A nanobody against a ParB/Sulfiredoxin domain-containing protein

A glutamate stood out at this site, a negative charge on the same helix as a greasy valine and leucine. It belonged to our target, a ParB/Sulfiredoxin domain-containing protein from Chitinophagaceae, and the binder facing it was a nanobody.

Here is the target sequence: MLKIISKENLATFIVENEIALIPTHAKLSLPIINRMYRKMSAGIRFPAIKVEGRLICDGHHRYLASLLAKFPLERIPGMITSATSGVQWTSVCFEETDWDTSEEINFLNAQDAEYNNIDIAELAVLLQ

And here is the starting nanobody: EVQLVESGGGLVQPGGSLRLSCAASGRTSNVYYMGWYRQAPGKGRELVAGIIGIDDNTGYADSVKGRFTISRDNAKNTLYLQMNSLRPEDTAVYYCAFRIGVYTGGGFTIERYWGQGTLVTVSS

This is the structural model for those sequences.
């Protein structure tokens, strides 16, 4: 099991595995995937992803993190428009840039703790 | 079902050491997290140290960093807490808990199982 998800090991994972759902975004943030991966590896639950057919409508980061952490997520129906189209996982750009600010990360940690019925201090220990 | 049994608590002088054990039995596959919690009189239960099951990464509360060491023996399904340089404020009932992935009727979830606790008293 990987401690940190890099571009290289994620690309290898994508090629070596038959990923069932199809992305609808061309870019994803590697730091966000890593934070979710670490949380899921510690048993932190996340909300369902939204899916229509095989297309991911919402939840791309947590879907990939869930596969890497072997943490099944629930699926609920999503919405697509005529502009929505699938892309290949191999063509998705995994950006090194963190799309979340420090303030947003703190807010999301508080939300994750509440969703899991743990206090923020416990989550802080889990994430070290 | 999972059953956790703590042992190793007792009375110790300040500066002393104790080693706690948590033996797990029953359905112990798919363990995500194993942790030691403590509850002092009149206080809430707090996570002291934990191990992530899949990669053995460890974390510690600030109050015990450098003094306590968590470890496990996968072959024996046993979790340990080595407590060194004990202080009176470490006095508490210590509990182990496991977070285990289970499939229920409608899906996958995480269940947390607790031991009964073992008392640690640090006093002159």
């Amino acid at each position: 099991m990987l401690k940190i998800i890099s571009k290289e090991n994620l690309a290898t994972f994508i090629v070596e595995n038959e990923i069932a759902l199809i992305p609808t975004h061309a870019k994803l943030s590697l730091p966000i995937i890593n934070r979710m991966y670490r949380k899921m590896s510690a048993g932190i639950r996340f909300p369902a992803i939204k899916v229509e057919g095989r297309l991911i409508c919402d939840g791309h980061h947590r879907y990939l993190a869930s596969l890497l952490a072997k943490f099944p997520l629930e699926r609920i129906p999503g919405m697509i428009t005529s502009a929505t189209s699938g892309v290949q996982w191999t063509s998705v750009c995994f950006e090194e840039t963190d799309w979340d600010t420090s303030e947003e990360i703190n807010f999301l940690n508080a939300q994750d703790a509440e969703y899991n019925n743990i206090d923020i201090a416990e989550l802080a220990v889990l994430l070290q | 079902e999972v059953q956790l049994v703590e042992s190793g608590g007792g009375l110790v002088q300040p500066g002393g050491s104790l080693r706690l054990s948590c033996a797990a039995s029953g359905r112990t596959s798919n363990v995500y997290y194993m942790g030691w919690y403590r509850q002092a009189p009149g206080k809430g239960r707090e996570l002291v140290a934990g191990i992530i099951g899949i990669d053995d990464n460890t974390g510690y509360a600030d109050s015990v960093k450098g003094r306590f060491t968590i470890s496990r023996d996968n072959a024996k399904n046993t979790l340990y807490l080595q407590m060194n340089s004990l202080r009176p404020e470490d006095t508490a009932v210590y509990y182990c808990a496991f977070r285990i992935g289970v499939y229920t009727g409608g899906g996958f979830t995480i269940e947390r199982y607790w031991g009964q606790g073992t008392l640690v008293t640090v006093s002159s």

Residues are numbered sequentially along each chain, not by an antibody scheme. Every structure and every shift in binding was a computed prediction, and none was checked by measurement.

That glutamate was Glu122. At the start, the binder met it with framework Tyr37 and with Arg99 and Arg112 of CDR3, while framework Leu47 lay against it and the neighboring Val125 and Leu126. The binder's Tyr32, Phe108 and Ile110 gathered around target Phe71, in a loop, and CDR2 reached Ser41 and Ala42 on another helix. Each design was compared with the best so far, which I'll call the template.

We began with Thr109Asp in CDR3, which was predicted to be neutral. The threonine had only grazed target Arg45. The aspartate hydrogen-bonded to the target's His25 and His60 and came near the like charge of Asp58, but the whole nanobody sat in a different pose, so these were not simply additions to the old interface. The template stayed.

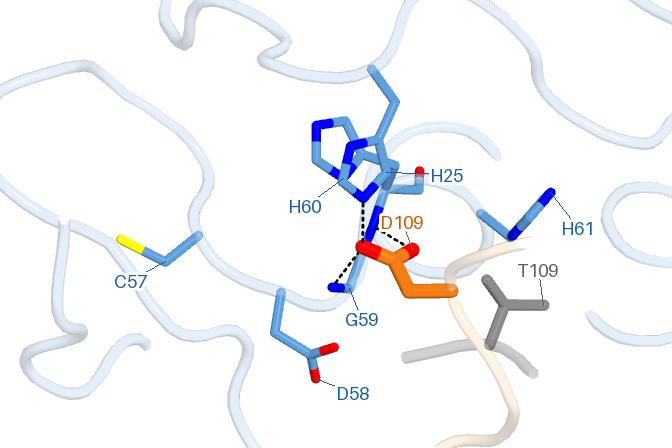
Thr109Asp near target His25, Asp58 and His60, with the old binder laid onto the new pose, the old side chain gray, the new one orange and target residues blue. Dashes in these pictures mark polar contacts in a single prediction; only those that persist from model to model count as bonds in the text.

The next design combined Tyr32Phe and Tyr33Lys in CDR1 with Phe108Arg in CDR3, and the predicted effect was strongly negative. In the template, these aromatic residues had covered the target's Gly43, Phe71, Pro72, Ala42 and Leu126. The variant could not be placed reliably. Bringing charges to such nonpolar surfaces may have been costly, but no single mutation could be blamed.

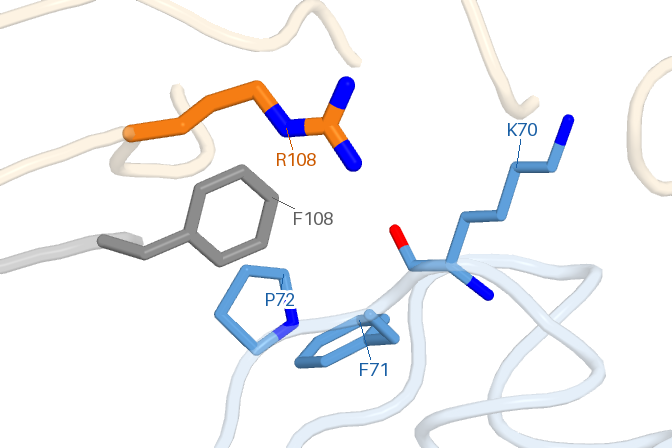
Phe108Arg beside target Lys70, Phe71 and Pro72, with the variant laid onto the template's pose.

Gly106Glu, in CDR3, was predicted to be harmless, though no improvement. Glycine and glutamate alike just brushed target Glu74, presumably too loosely for the added charge to matter. We kept the glycine.

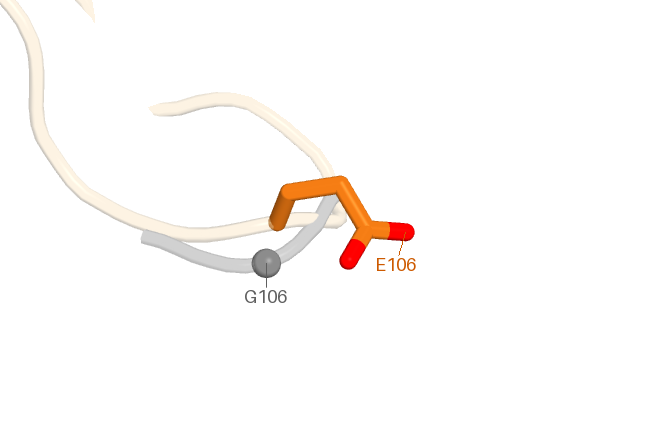
Gly106Glu, with no target residue near enough to be drawn.

Arg99Ile, also in CDR3, was disfavored by the calculation. The arginine had formed a salt bridge with target Glu122, whereas isoleucine only skimmed Ala42 and Gly43. The binder's Tyr33, Ile52 and Ile110 also lost their respective contacts with Ala42, Ser41 and Gly43. This position seemed to need a long polar side chain, and the arginine remained.

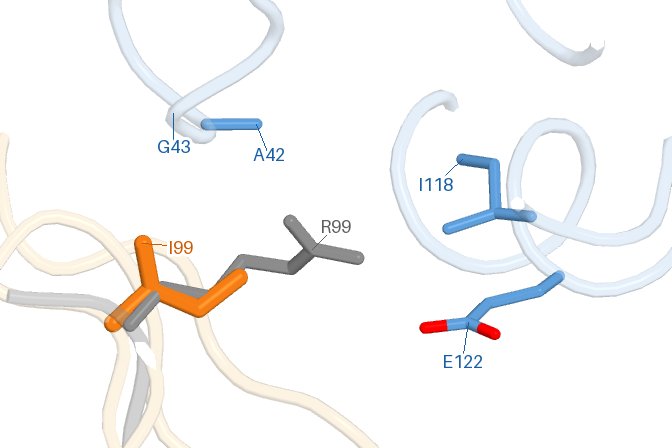
Arg99Ile among target Ala42, Gly43, Ile118 and Glu122.

For Gly59Arg, in CDR2, the predicted effect was positive. Glycine had hardly reached the end of the target chain. Arginine lay along Val125, Leu126 and Gln128 and hydrogen-bonded to the Leu126 backbone. That apparently outweighed the nearby like charge of target Arg38, along with the loss of binder Asn57's bond to Gln128 and binder Tyr33's contact with Ala42. This became the template.

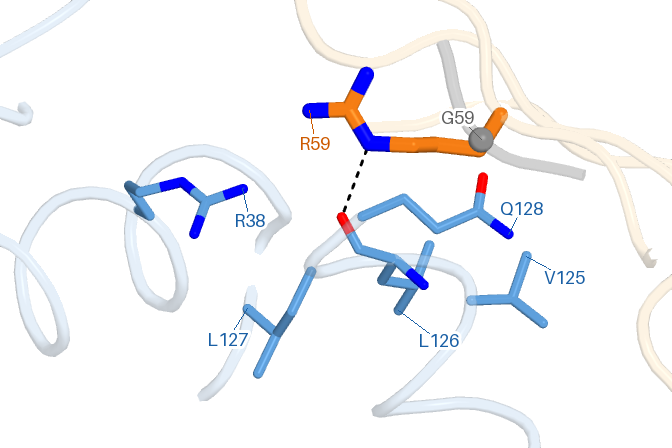
Gly59Arg with target Arg38, Val125, Leu126 and Gln128.

Tyr33Glu, Arg99His and Arg112His together were predicted to be highly deleterious. The tyrosine had rested on target Leu126 and both arginines had paired with Glu122, but the variant found no dependable pose. Histidine is shorter than arginine and mostly uncharged, and the new glutamate added negative charge facing an acidic site. Any of these could have contributed, and none was kept.

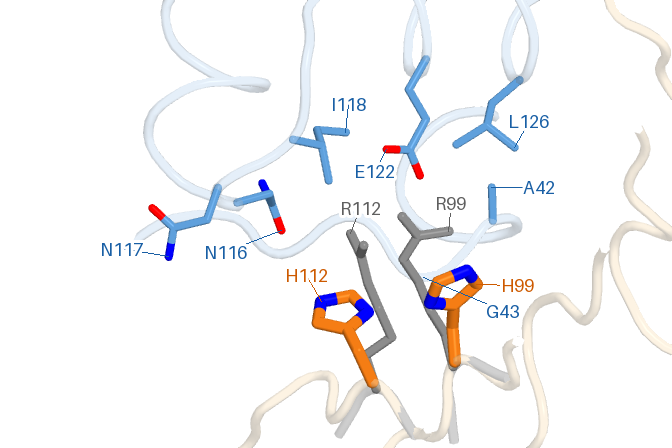
Arg99His and Arg112His near target Ala42, Gly43 and Glu122, with the variant laid onto the template's pose.

Tyr33Thr, on its own, was predicted to be beneficial. Where the tyrosine had leaned on target Leu126, threonine settled against Ala42. Binder Arg59 gained a hydrogen bond to the Gln128 backbone, while binder Arg99 lost touch with Gly43. A compact side chain may have let the nanobody seat more comfortably between the two helices. Thr33 joined the template.

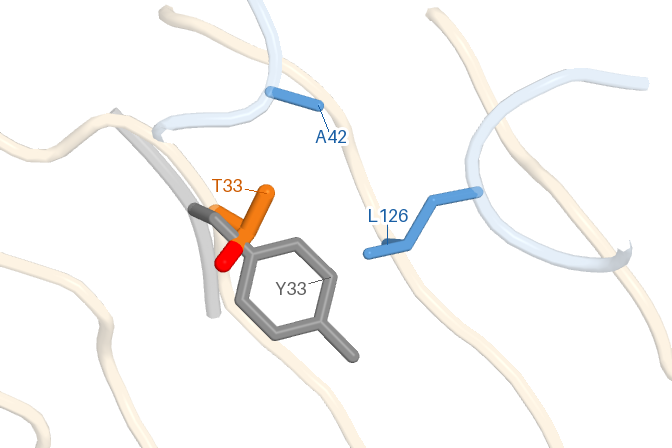
Tyr33Thr beside target Ala42 and Leu126.

Then came Gly53Val, Ile54Ala and Arg59Gly, all in CDR2, and the calculation favored the combination. Position 53 had no lasting target contact before or after. Ala54 touched target Met1, which Ile54 had by then stopped holding. Returning to Gly59 gave up the arginine's contacts but also removed its charge from beside target Arg38.

Elsewhere, the binder's Thr33 and Ile52 reached Leu126, and its Tyr32 gained Ala42 while losing a hydrogen bond to the Lys70 backbone. Binder Arg99 left Glu122 and now bonded to the backbone of Ala42 and Gly43. Better nonpolar packing could explain the gain, but the credit belonged to the set, and all three mutations were carried forward.

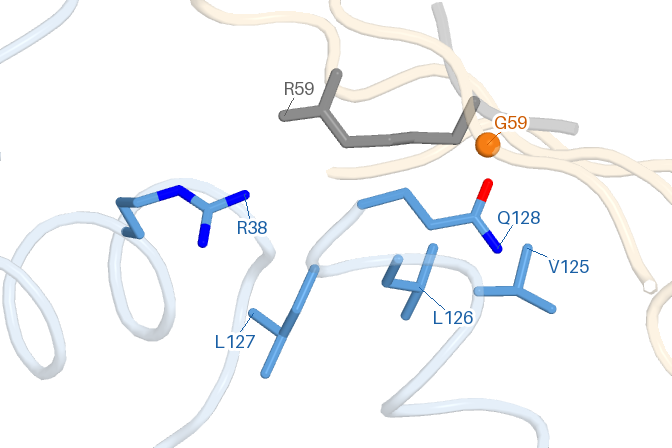
Arg59Gly with target Arg38, Val125, Leu126 and Gln128.

Ile52Phe, in CDR2, was predicted to be very harmful. Both side chains contacted target Ala42 and Leu126, so the contacts alone did not explain it. Perhaps a rigid ring fitted poorly in a space that suited isoleucine. Ile52 stayed.

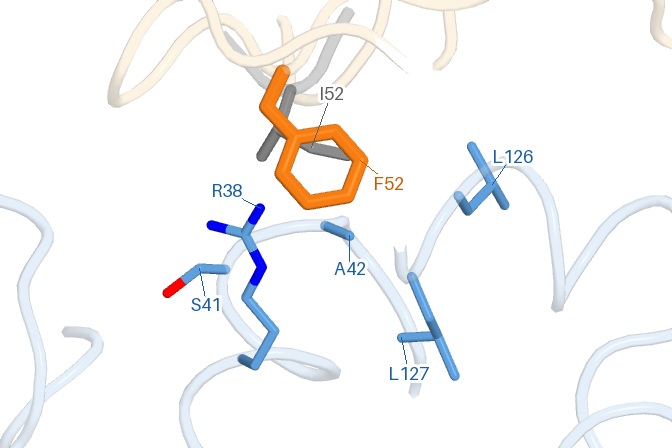
Ile52Phe among target Arg38, Ser41, Ala42 and Leu126.

The calculation was indifferent to Gly50Asn, Ala54Ser and Thr58Ser, made together around CDR2. Asn50 went beyond the glycine's faint contact with target Val125 to rest on Leu126, but binder Ile52 lost that same leucine, possibly an even trade. Ser54 still touched Met1, and position 58 remained at the fringe of Gln128. The template was unchanged.

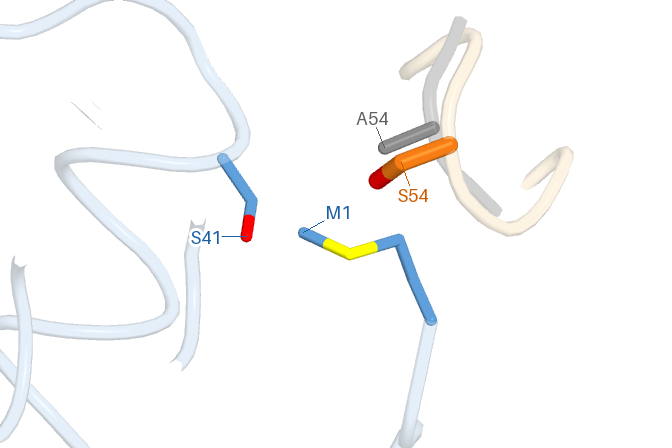
Ala54Ser beside target Met1 and Ser41.

With Gly106Asp, the predicted effect was negligible. The glycine's glancing contact with target Glu74 gave way to no consistent contact at all. Like the earlier glutamate, the aspartate suggested that this part of CDR3 lay outside the working interface, and it was not adopted.

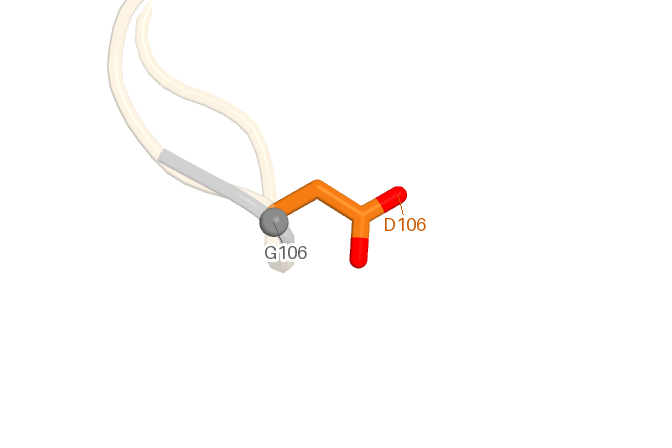
Gly106Asp, with no target residue within drawing range.

Tyr32Lys, Gly59Val and Phe108Trp were jointly predicted to be deleterious. Lys32 kept the target's Gly43 and Phe71 but lost Ala42. Val59 made fuller contact with Val125 and Gln128, and Trp108 preserved the phenylalanine's contacts. Meanwhile, binder Ile52 lost Leu126 and binder Asn57 lost its bond to the Gln128 backbone. The cost may have come from these scattered losses, and we retained the template.

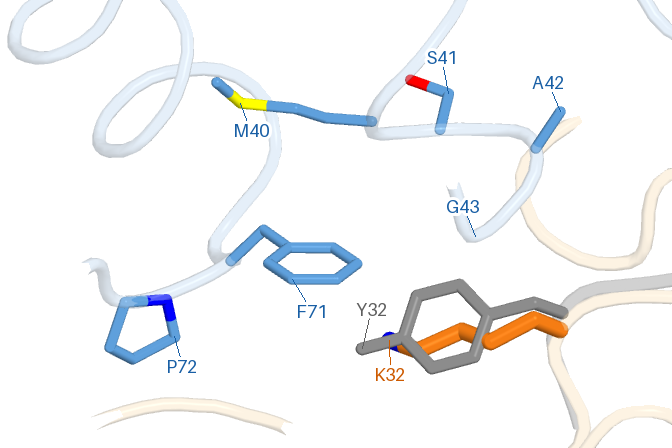
Tyr32Lys near target Ala42, Gly43, Phe71 and Pro72.

The calculation strongly disfavored Thr33Ile, Asn57Gln and Phe108Lys as a group. Ile33 touched target Ala42 and Leu126, as threonine had. However, the longer Gln57 missed the hydrogen bond to Gln128, and Lys108 abandoned Phe71 and Pro72, lost the backbone bond to Arg45 and merely brushed that residue. Binder Ile52 also came off Leu126, and binder Arg99 lost its bonds to the target backbone. Losing the aromatic contact was one plausible cause among several, and the set was dropped.

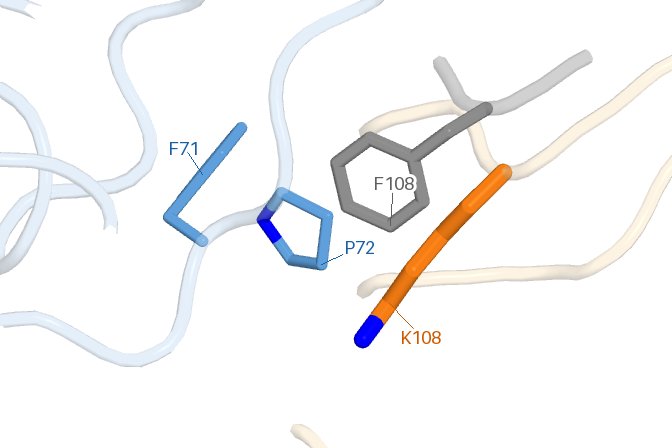
Phe108Lys beside target Phe71 and Pro72.

Tyr32Trp was predicted to be neutral. The larger ring held on to target Gly43 and Phe71 and exchanged Ala42 for Ser41. In CDR3, Tyr103 picked up target Pro72, while Phe108 lost its backbone bond to Arg45. Gains and losses apparently balanced, and the tyrosine stayed.

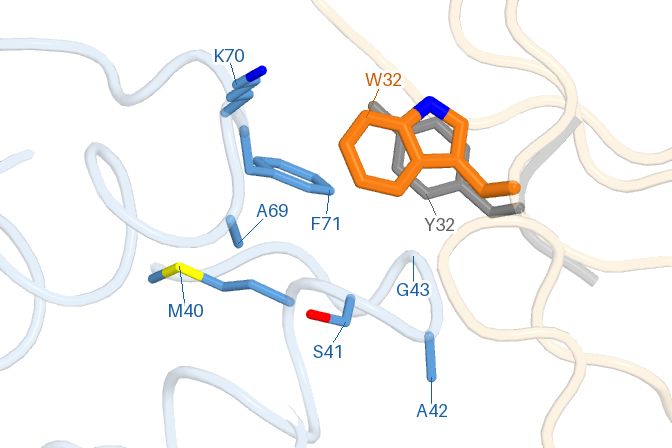
Tyr32Trp among target Ser41, Ala42, Gly43 and Phe71.

Tyr32Phe, this time alone, was predicted to be harmless but offered no advantage. Phenylalanine covered target Ala42, Gly43 and Phe71 just as tyrosine had, and binder Tyr103 again reached Pro72. The hydroxyl therefore seemed dispensable in this template, which we left as it was.

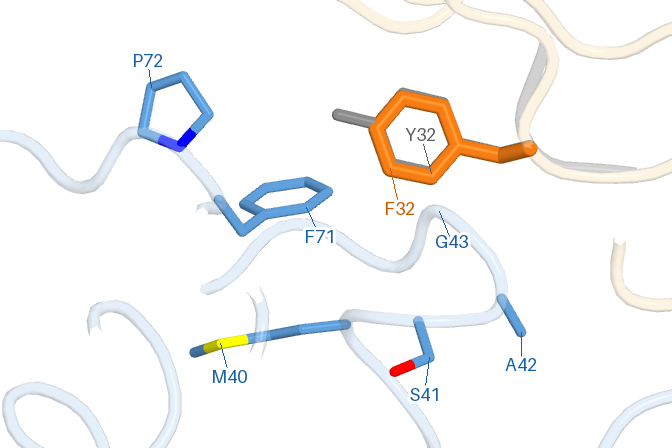
Tyr32Phe near target Ala42, Gly43, Phe71 and Pro72.

For Gly59Gln, Arg99Lys and Arg112Asn, the combined predicted effect was negative. Gln59 spread over target Val125, Leu126 and Gln128. Lys99 paired with Glu122 in place of the arginine's bonds to the Ala42 and Gly43 backbone, while Asn112 lost its predecessor's salt bridge and found no regular partner. The binder's Tyr32 and Thr33 gained hydrogen bonds to the target backbone but lost their packing against Ala42, and Thr33 also left Leu126. The new polar contacts apparently did not repay those losses, so the template stood.

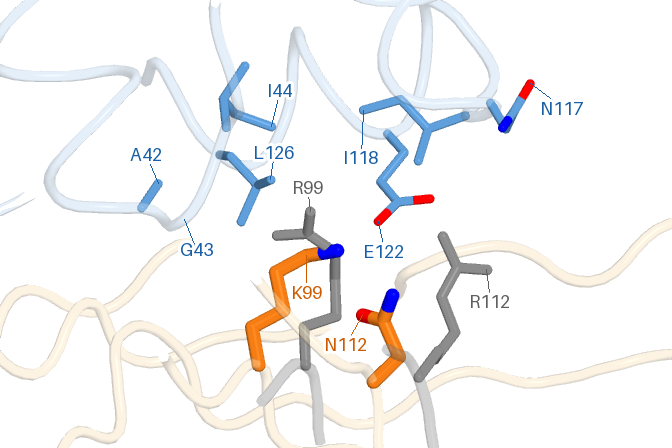
Arg99Lys and Arg112Asn around target Ala42, Gly43 and Glu122.

The best design overall was thus the one carrying Tyr33Thr, Gly53Val and Ile54Ala, with position 59 back to glycine. It was predicted to bind far better than the start, and its interface was modelled with confidence.

Here is its sequence: EVQLVESGGGLVQPGGSLRLSCAASGRTSNVYTMGWYRQAPGKGRELVAGIIVADDNTGYADSVKGRFTISRDNAKNTLYLQMNSLRPEDTAVYYCAFRIGVYTGGGFTIERYWGQGTLVTVSS

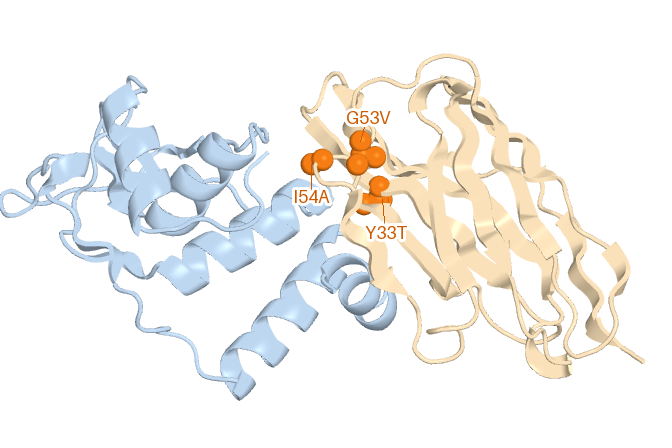
The final complex, with the target pale blue, the binder pale orange and the side chains that differ from the start shown as orange spheres.

So what did this target want? At its Ala42 and Leu126, the predictions favored modest side chains, with threonine over tyrosine at binder position 33 and isoleucine well over phenylalanine at 52. Around target Phe71, the favored designs kept aromatic rings at 32 and 108, supported by Ile110, and any of tyrosine, phenylalanine or tryptophan served at 32. At target Glu122, they kept Arg112 for the salt bridge, alongside framework Tyr37 and Leu47, while Arg99 bonded to the backbone of Ala42 and Gly43. The binder's Asn57 and Tyr60 held the target's terminal Gln128.

Val53 and Ala54 were favored only as part of a set, Arg59 helped in one template but was not needed later, and acidic residues at 106 brought nothing. The predictions argued against a ring at 52 and against isoleucine at 99. With less certainty, because the mutations came in groups, they also argued against replacing Arg112 or putting charges at 32, 33 or 108, where the binder faced largely nonpolar target surface.